The target is the Lj965 prophage protein: MRLKDSDLITVYLREPMNTQDDEGYSICGWGDPQPIRMNVQSAGGTVNAQLYGKDIKYIKTCKYQGDLLAEGHGEGFGVCLKVSSSSDPDYKITAIQEFSTHKNVTLERIKRDEQND

The starting minibinder is: GPEEEEELAEEAFMLWVFARYLRNMISRRLLRRIERLYRGIRREPEKYRRELEELRREFRRQVRRRRRQ

Here is the predicted structure of the unmutated complex.
């Protein structure tokens, strides 16, 4: 698998973390942004996407060649894709599959009411 | 070749991702068959090649039926 640098964009990975409010109670939050480079494509651009309806356009299919994500490590992490790295992430990693030269990573758009779920 | 087999595995992965995302529109039996395919196709691509095509067609049919309702 040979990914050209021009096919990659920088997105920001956010690990889910417990933090504390001013009263010391644990709250769910997002860790500091970690920049990663991925090829990101909309699933909605395929014949299968046209057949299954517009909802699958909220799935992103990515190819990743770094070491911060692996099967069993990274599912549930947030990704700041169309929002700033300091914002709450707009996407969540839902599946990772490793191949010999790359990893396939799927993202699903986070609904605001289901964030951190 | 190796590239063709990797493409099959990627197609199975994506079918599984879509089936999981749309699982309320398909039977549990179909979801289980797709998951078995996804887990097995990398080790035995020729065994599962025809089943991949059949399961994609069945998935499309069940989703289309639910959208008409």
């Amino acid at each position: 698998m040979r990914l050209k640098d021009s096919d990659l964009i920088t997105v920001y990975l956010r690990e889910p973390m417990n933090t504390q409010d001013d009263e010391g109670y644990s709250i769910c939050g997002w860790g500091d942004p970690q920049p990663i480079r991925m090829n990101v494509q909309s699933a909605g651009g395929t014949v299968n996407a046209q057949l299954y309806g517009k909802d699958i356009k909220y799935i992103k299919t990515c190819k990743y060649q770094g070491d911060l994500l692996a099967e069993g490590h990274g599912e549930g992490f947030g990704v700041c894709l169309k929002v700033s790295s300091s914002s709450d992430p707009d996407y969540k990693i839902t599946a990772i599959q490793e191949f010999s030269t790359h990893k396939n990573v799927t993202l699903e758009r986070i609904k605001r009411d289901e964030q951190n779920d | 070749g190796p590239e063709e087999e990797e493409e099959l595995a990627e197609e199975a992965f994506m079918l599984w991702v879509f089936a999981r995302y749309l699982r309320n529109m398909i039977s549990r039996r179909l979801l289980r068959r797709i998951e078995r395919l996804y887990r097995g196709i990398r080790r035995e691509p020729e065994k599962y090649r025809r089943e991949l095509e059949e399961l994609r067609r069945e998935f499309r049919r069940q989703v289309r039926r639910r959208r008409r309702q």

All structures and outcomes here come from computer prediction, with nothing measured in a lab.

What happens when binder Glu6, which rests against target Phe99, changes to Met? The design is expected to be a much stronger binder and becomes the parent, the design that the next step builds on and is compared with. Met6 touches the same ring, which probably suits a nonpolar neighbor better than a charged one. Binder Glu10 and the backbone of Ala9 also gain hydrogen bonds to target Asn104 and Gln97, respectively.

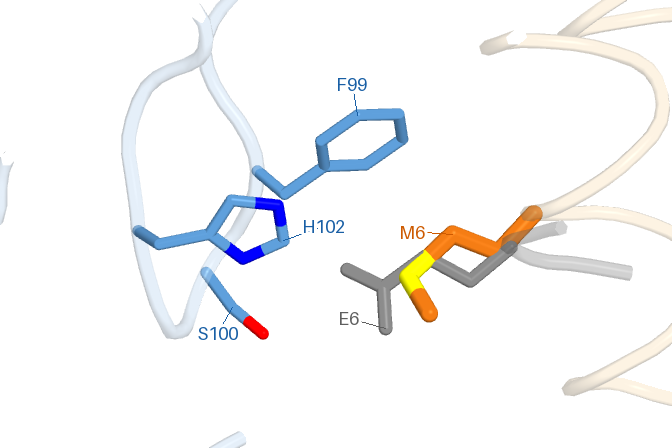
Glu6 to Met, with the old side chain gray, the new one orange, and target Phe99, Ser100 and His102 blue. Only one of the repeated predictions is pictured each time, with dashes for its possible hydrogen bonds; the description keeps to bonds found in a majority of the models.

How does Phe13 to Ile fare, where the binder's ring covers target strand residues Ala95, Ile96, Gln97, Asn104 and Thr106? It is predicted to bind far worse. Ile13 reaches only Ala95 and Gln97, suggesting that a short, branched side chain cannot span this surface.

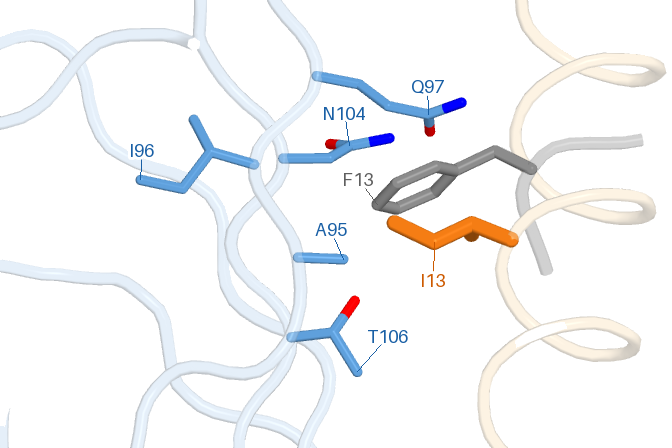
Phe13 to Ile beside target Ala95, Gln97 and Thr106.

What about Arg50 to Gly, Arg56 to Met and Phe59 to Tyr, in the binder's third helix? Arg50 has no lasting contact, Arg56 grazes target Tyr52, and Phe59 leans on it. The step is predicted to be helpful, and all three mutations enter the parent. Met56 meets target Asn48 and Leu51, while Tyr59 covers Leu51 and Tyr52. Better burial of Leu51 may explain the gain, though this step cannot divide the credit.

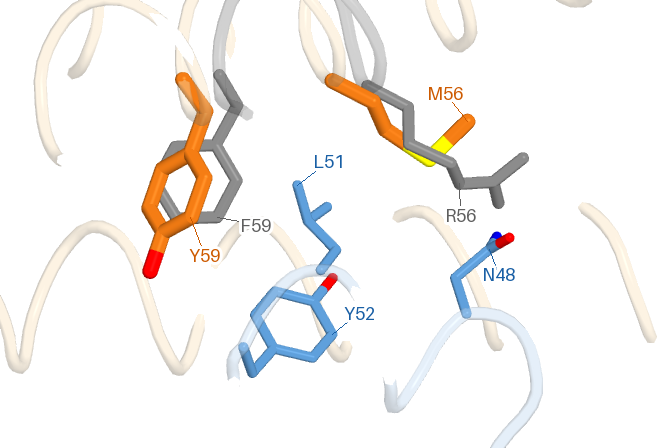
Phe59 to Tyr and Arg56 to Met near target Asn48, Leu51 and Tyr52.

Binder Glu10 forms a salt bridge with target Lys63, hydrogen-bonds to Asn104 and touches Phe99, so what does Glu10 to Ile do? It is predicted to be very harmful. Ile10 keeps only the Phe99 contact, and the likely cost is leaving the polar partners unmatched.

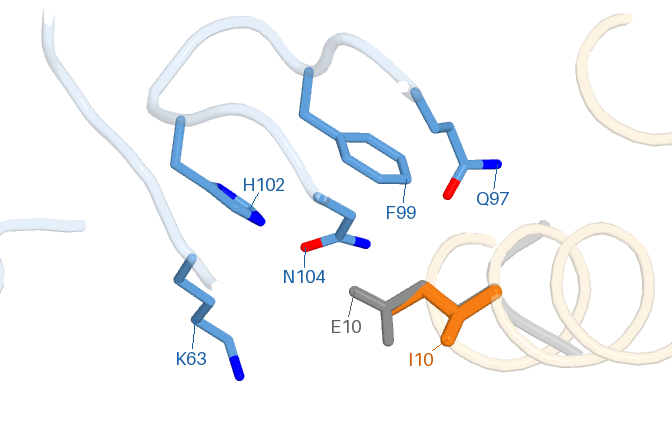
Glu10 to Ile among target Lys63, Phe99 and Asn104.

What follows from Phe13 to His, Tyr21 to Arg and Arg67 to Tyr? In the parent, Phe13 covers the target patch around Ala95, Tyr21 contacts target Asp55, Tyr58 and Glu108, and Arg67 forms a salt bridge with Asp55. A much weaker binder is expected. It cannot be placed reliably on the target, so no new contacts are available to explain the loss.

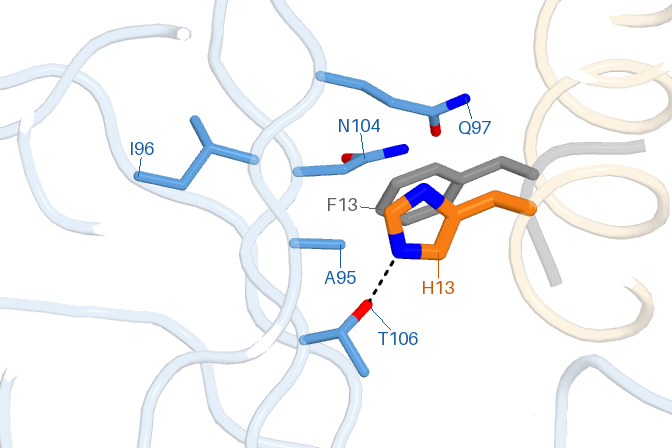
Phe13 to His with target Ala95, Gln97 and Thr106.

How do Glu11 to Ala, Phe18 to Tyr and Met56 to Ala work together? Glu11 touches target Val47 and hydrogen-bonds to Asn48, Phe18 sits among target Tyr52, Asp55, Ile56 and Ile59, and Met56 meets target Asn48 and Leu51. Predicted binding is far worse. Neither alanine holds a contact, and Tyr18 shifts to target Ala43 and Ile56. Both the shortened side chains and a hydroxyl in a largely nonpolar site could contribute.

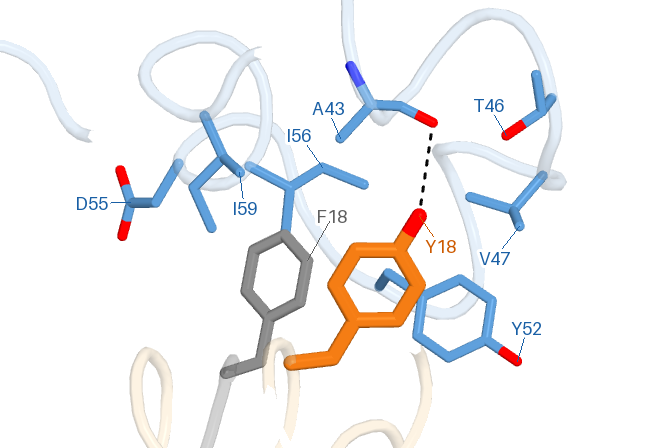
Phe18 to Tyr among target Ala43, Tyr52, Ile56 and Ile59.

Does Ile41 to Val matter, at a site in the binder's second helix with no stable target contact? The mutation is predicted to be helpful and is carried forward. Val41 makes no stable contact either, but neighboring Arg42 now lies against target Phe99. A small adjustment of the helix may be responsible.

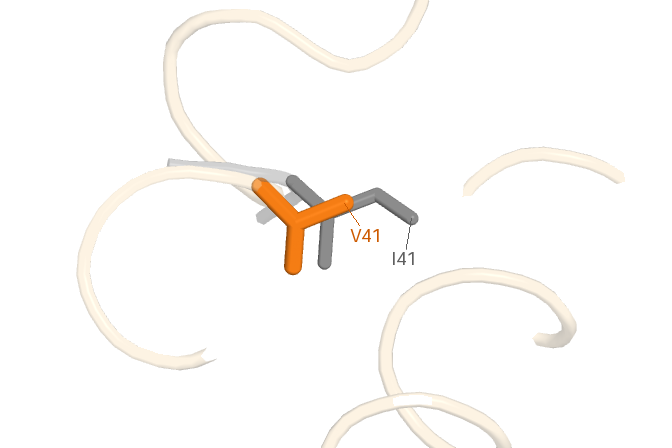
Ile41 to Val, with no target residue close enough to draw.

What does Tyr21 to Phe do to a binder ring that contacts target Asp55, Tyr58 and Glu108? It is predicted to be harmless but no improvement, so the parent keeps Tyr21. Phe21 retains those neighbors and adds target Ile59, suggesting that the hydroxyl contributes little.

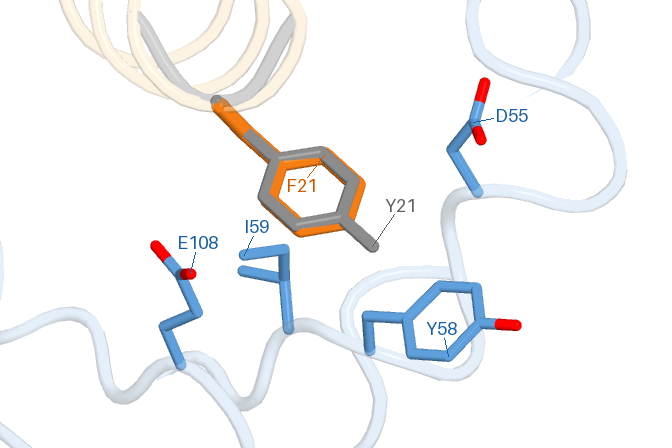
Tyr21 to Phe beside target Asp55, Tyr58, Ile59 and Glu108.

And Met56 to Lys, where the binder lies against target Asn48 and Leu51? This design is expected to be a weaker binder. Lys56 keeps only Leu51, and binder Glu11 loses its hydrogen bond to Asn48. A charged tip probably fits here less well than methionine's nonpolar end.

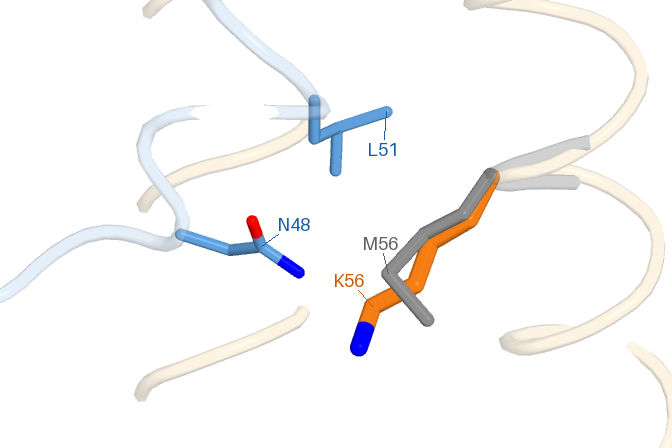
Met56 to Lys next to target Asn48 and Leu51.

What comes of combining Phe13 to Tyr, Met14 to Leu and Met56 to Val? Phe13 covers the target's Ala95 patch, Met14 touches target Thr46 and Thr61, and Met56 reaches target Asn48 and Leu51. The combination is predicted to bind far worse. Tyr13 adds hydrogen bonds to target Thr106 and the Ala95 backbone, but Leu14 and Val56 merely brush the surface. The methionines' lost reach may outweigh the new bonds.

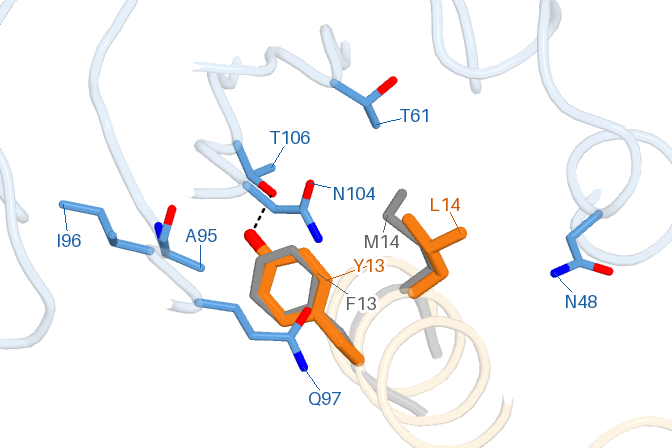
Phe13 to Tyr and Met14 to Leu near target Thr61, Ala95 and Thr106.

How does the binder take Ala9 to Leu, Leu22 to Gln and Arg67 to Leu? Ala9 contacts target Gln97 and Phe99, while Leu22 touches target Asp55 and Arg67 pairs with its charge. The step is predicted to be very harmful. Leu9 keeps the alanine's contacts, but Gln22 and Leu67 only skim the target, so lost support around Asp55 is a plausible cause.

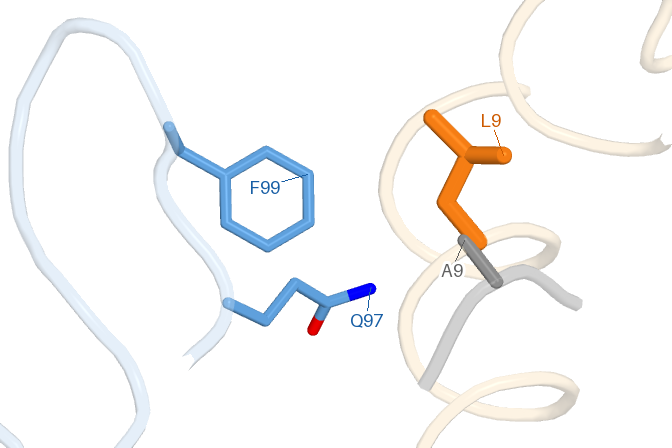
Ala9 to Leu beside target Gln97 and Phe99.

What is the effect of Arg60 to Lys, where the binder touches target Leu51? Predicted binding is about the same, and Arg60 stays. Lys60 makes the same contact, presumably because either side chain can lay its hydrocarbon stem against leucine.

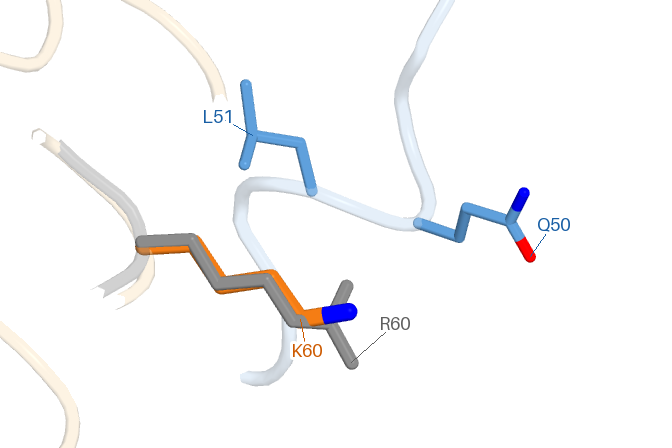
Arg60 to Lys near target Gln50 and Leu51.

What if Glu7 to Arg, Tyr21 to His and Arg67 to Tyr come together? Glu7 has no regular partner, Tyr21 meets target Asp55, Tyr58 and Glu108, and Arg67 pairs with Asp55. The result is expected to be a much weaker binder. His21 hydrogen-bonds to Glu108 but leaves Tyr58, and Tyr67 cannot form the salt bridge. Either loss might matter, though neither is isolated.

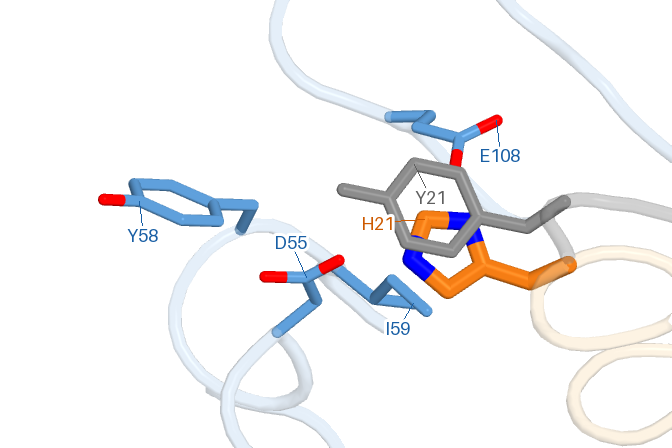
Tyr21 to His with target Asp55, Tyr58, Ile59 and Glu108.

How does binder Phe13, spread over target Ala95, Ile96, Gln97 and Thr106, respond to becoming Leu? The mutant is predicted to bind far worse. Leu13 touches only Gln97. As with isoleucine, being nonpolar seems insufficient without the broad, flat ring.

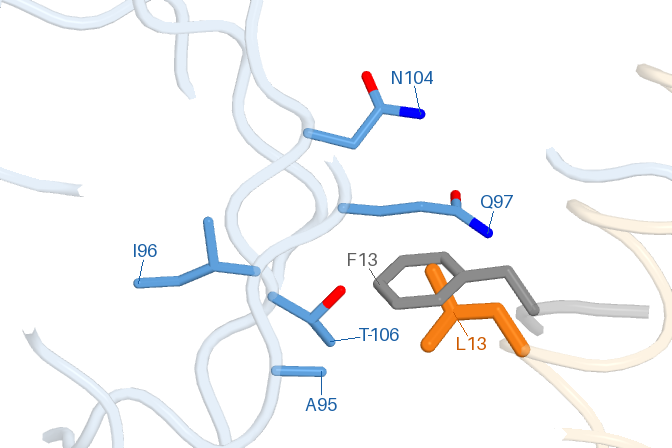
Phe13 to Leu beside target Ala95, Ile96, Gln97 and Thr106.

What about returning binder Tyr59, which covers target Leu51 and Tyr52, to Phe? The reversal is predicted to be harmful. Phe59 keeps Tyr52 but loses Leu51, and the backbone of binder Leu15 no longer hydrogen-bonds to Tyr52. The hydroxyl appears to help seat the binder, and may account for part of the earlier gain in this helix.

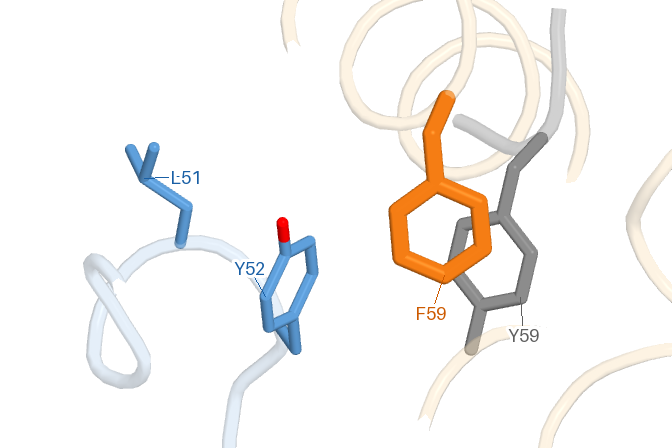
Tyr59 to Phe next to target Leu51 and Tyr52.

Where do Glu10 to Phe, Glu11 to Asp and Leu15 to Gly lead? The old residues hydrogen-bond to target Asn104, Asn48 and Tyr52, respectively, Leu15 through its backbone, and Glu10 also touches target Phe99. A far weaker binder is expected. No dependable placement emerges, so lost polar bonds or a helix loosened by glycine remain guesses.

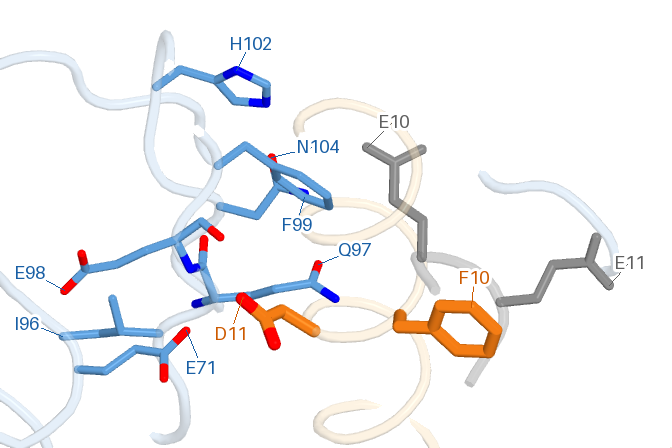
Glu10 to Phe and Glu11 to Asp, laid onto the parent's pose near target Gln97, Phe99 and Asn104.

What does Glu10 to Arg do, where the binder's glutamate touches target Phe99 and hydrogen-bonds to Asn104? It is predicted to bind worse. Arg10 leaves both and bonds to the backbone of target Thr46. Isoleucine also gave up Asn104, which suggests that this link matters.

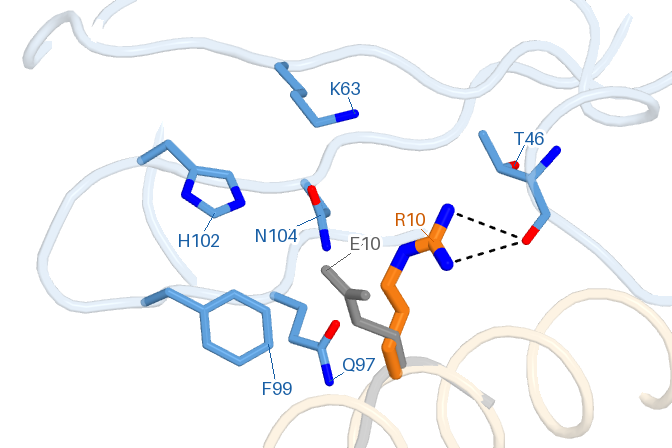
Glu10 to Arg among target Thr46, Lys63, Phe99 and Asn104.

How do Met14 to Arg, Tyr21 to Met and Tyr59 to Glu fare? Met14 touches target Thr46 and Thr61, Tyr21 meets target Asp55, Tyr58 and Glu108, and Tyr59 covers target Leu51 and Tyr52. Together they are predicted to be very harmful. Arg14 holds no contact, Met21 reaches Asp55 and Ile59, and Glu59 only hydrogen-bonds to Tyr52. Reduced packing across these sites is the likely cause.

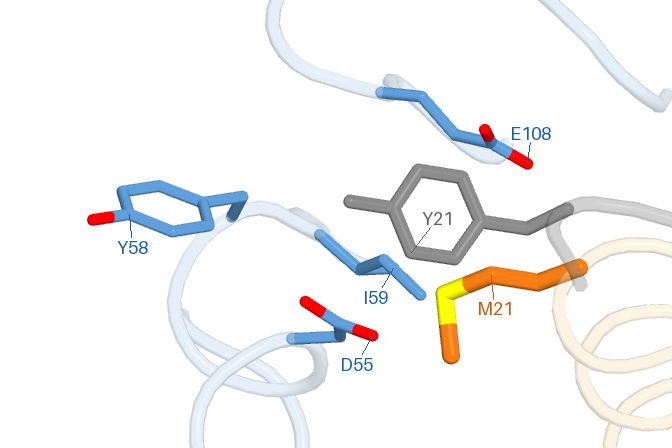
Tyr21 to Met beside target Asp55, Tyr58, Ile59 and Glu108.

The best design carries Glu6 to Met, Ile41 to Val, Arg50 to Gly, Arg56 to Met and Phe59 to Tyr. Its interface is confidently modelled, and it is predicted to bind far better than the start: GPEEEMELAEEAFMLWVFARYLRNMISRRLLRRIERLYRGVRREPEKYRGELEELMREYRRQVRRRRRQ

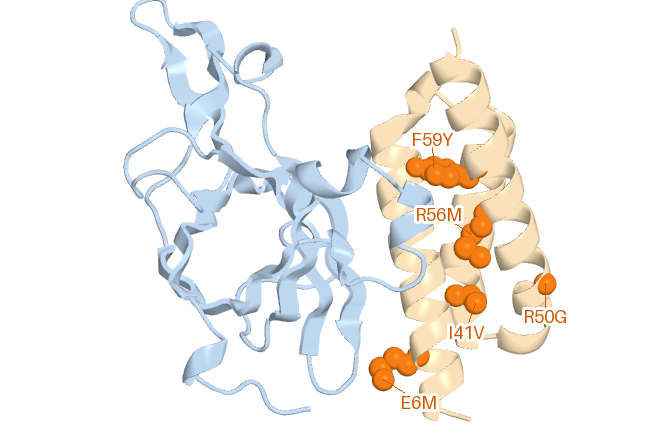
The final complex, with the target pale blue, the binder pale orange and side chains that differ from the start as orange spheres.

Against the target's strands, the predictions favor a first helix with nonpolar Met6 beside target Phe99, Glu10 bonded to target Asn104, and the Phe13 ring across the target's Ala95 patch. Against the target's helical region, they favor flexible Met56 and aromatic Tyr59 around target Leu51. Away from direct contact, Val is preferred to Ile at binder position 41. Binder position 21 accepts Tyr or Phe, and position 60 accepts Arg or Lys.

Less certainly, since the evidence comes from combined mutations, they favor keeping Met14 by target Thr46 and Thr61, Phe18 in its largely nonpolar site, and Arg67 paired with target Asp55. They argue against aliphatic replacements for binder Phe13, Ile or Arg at position 10, Lys at 56, and removing the hydroxyl at 59.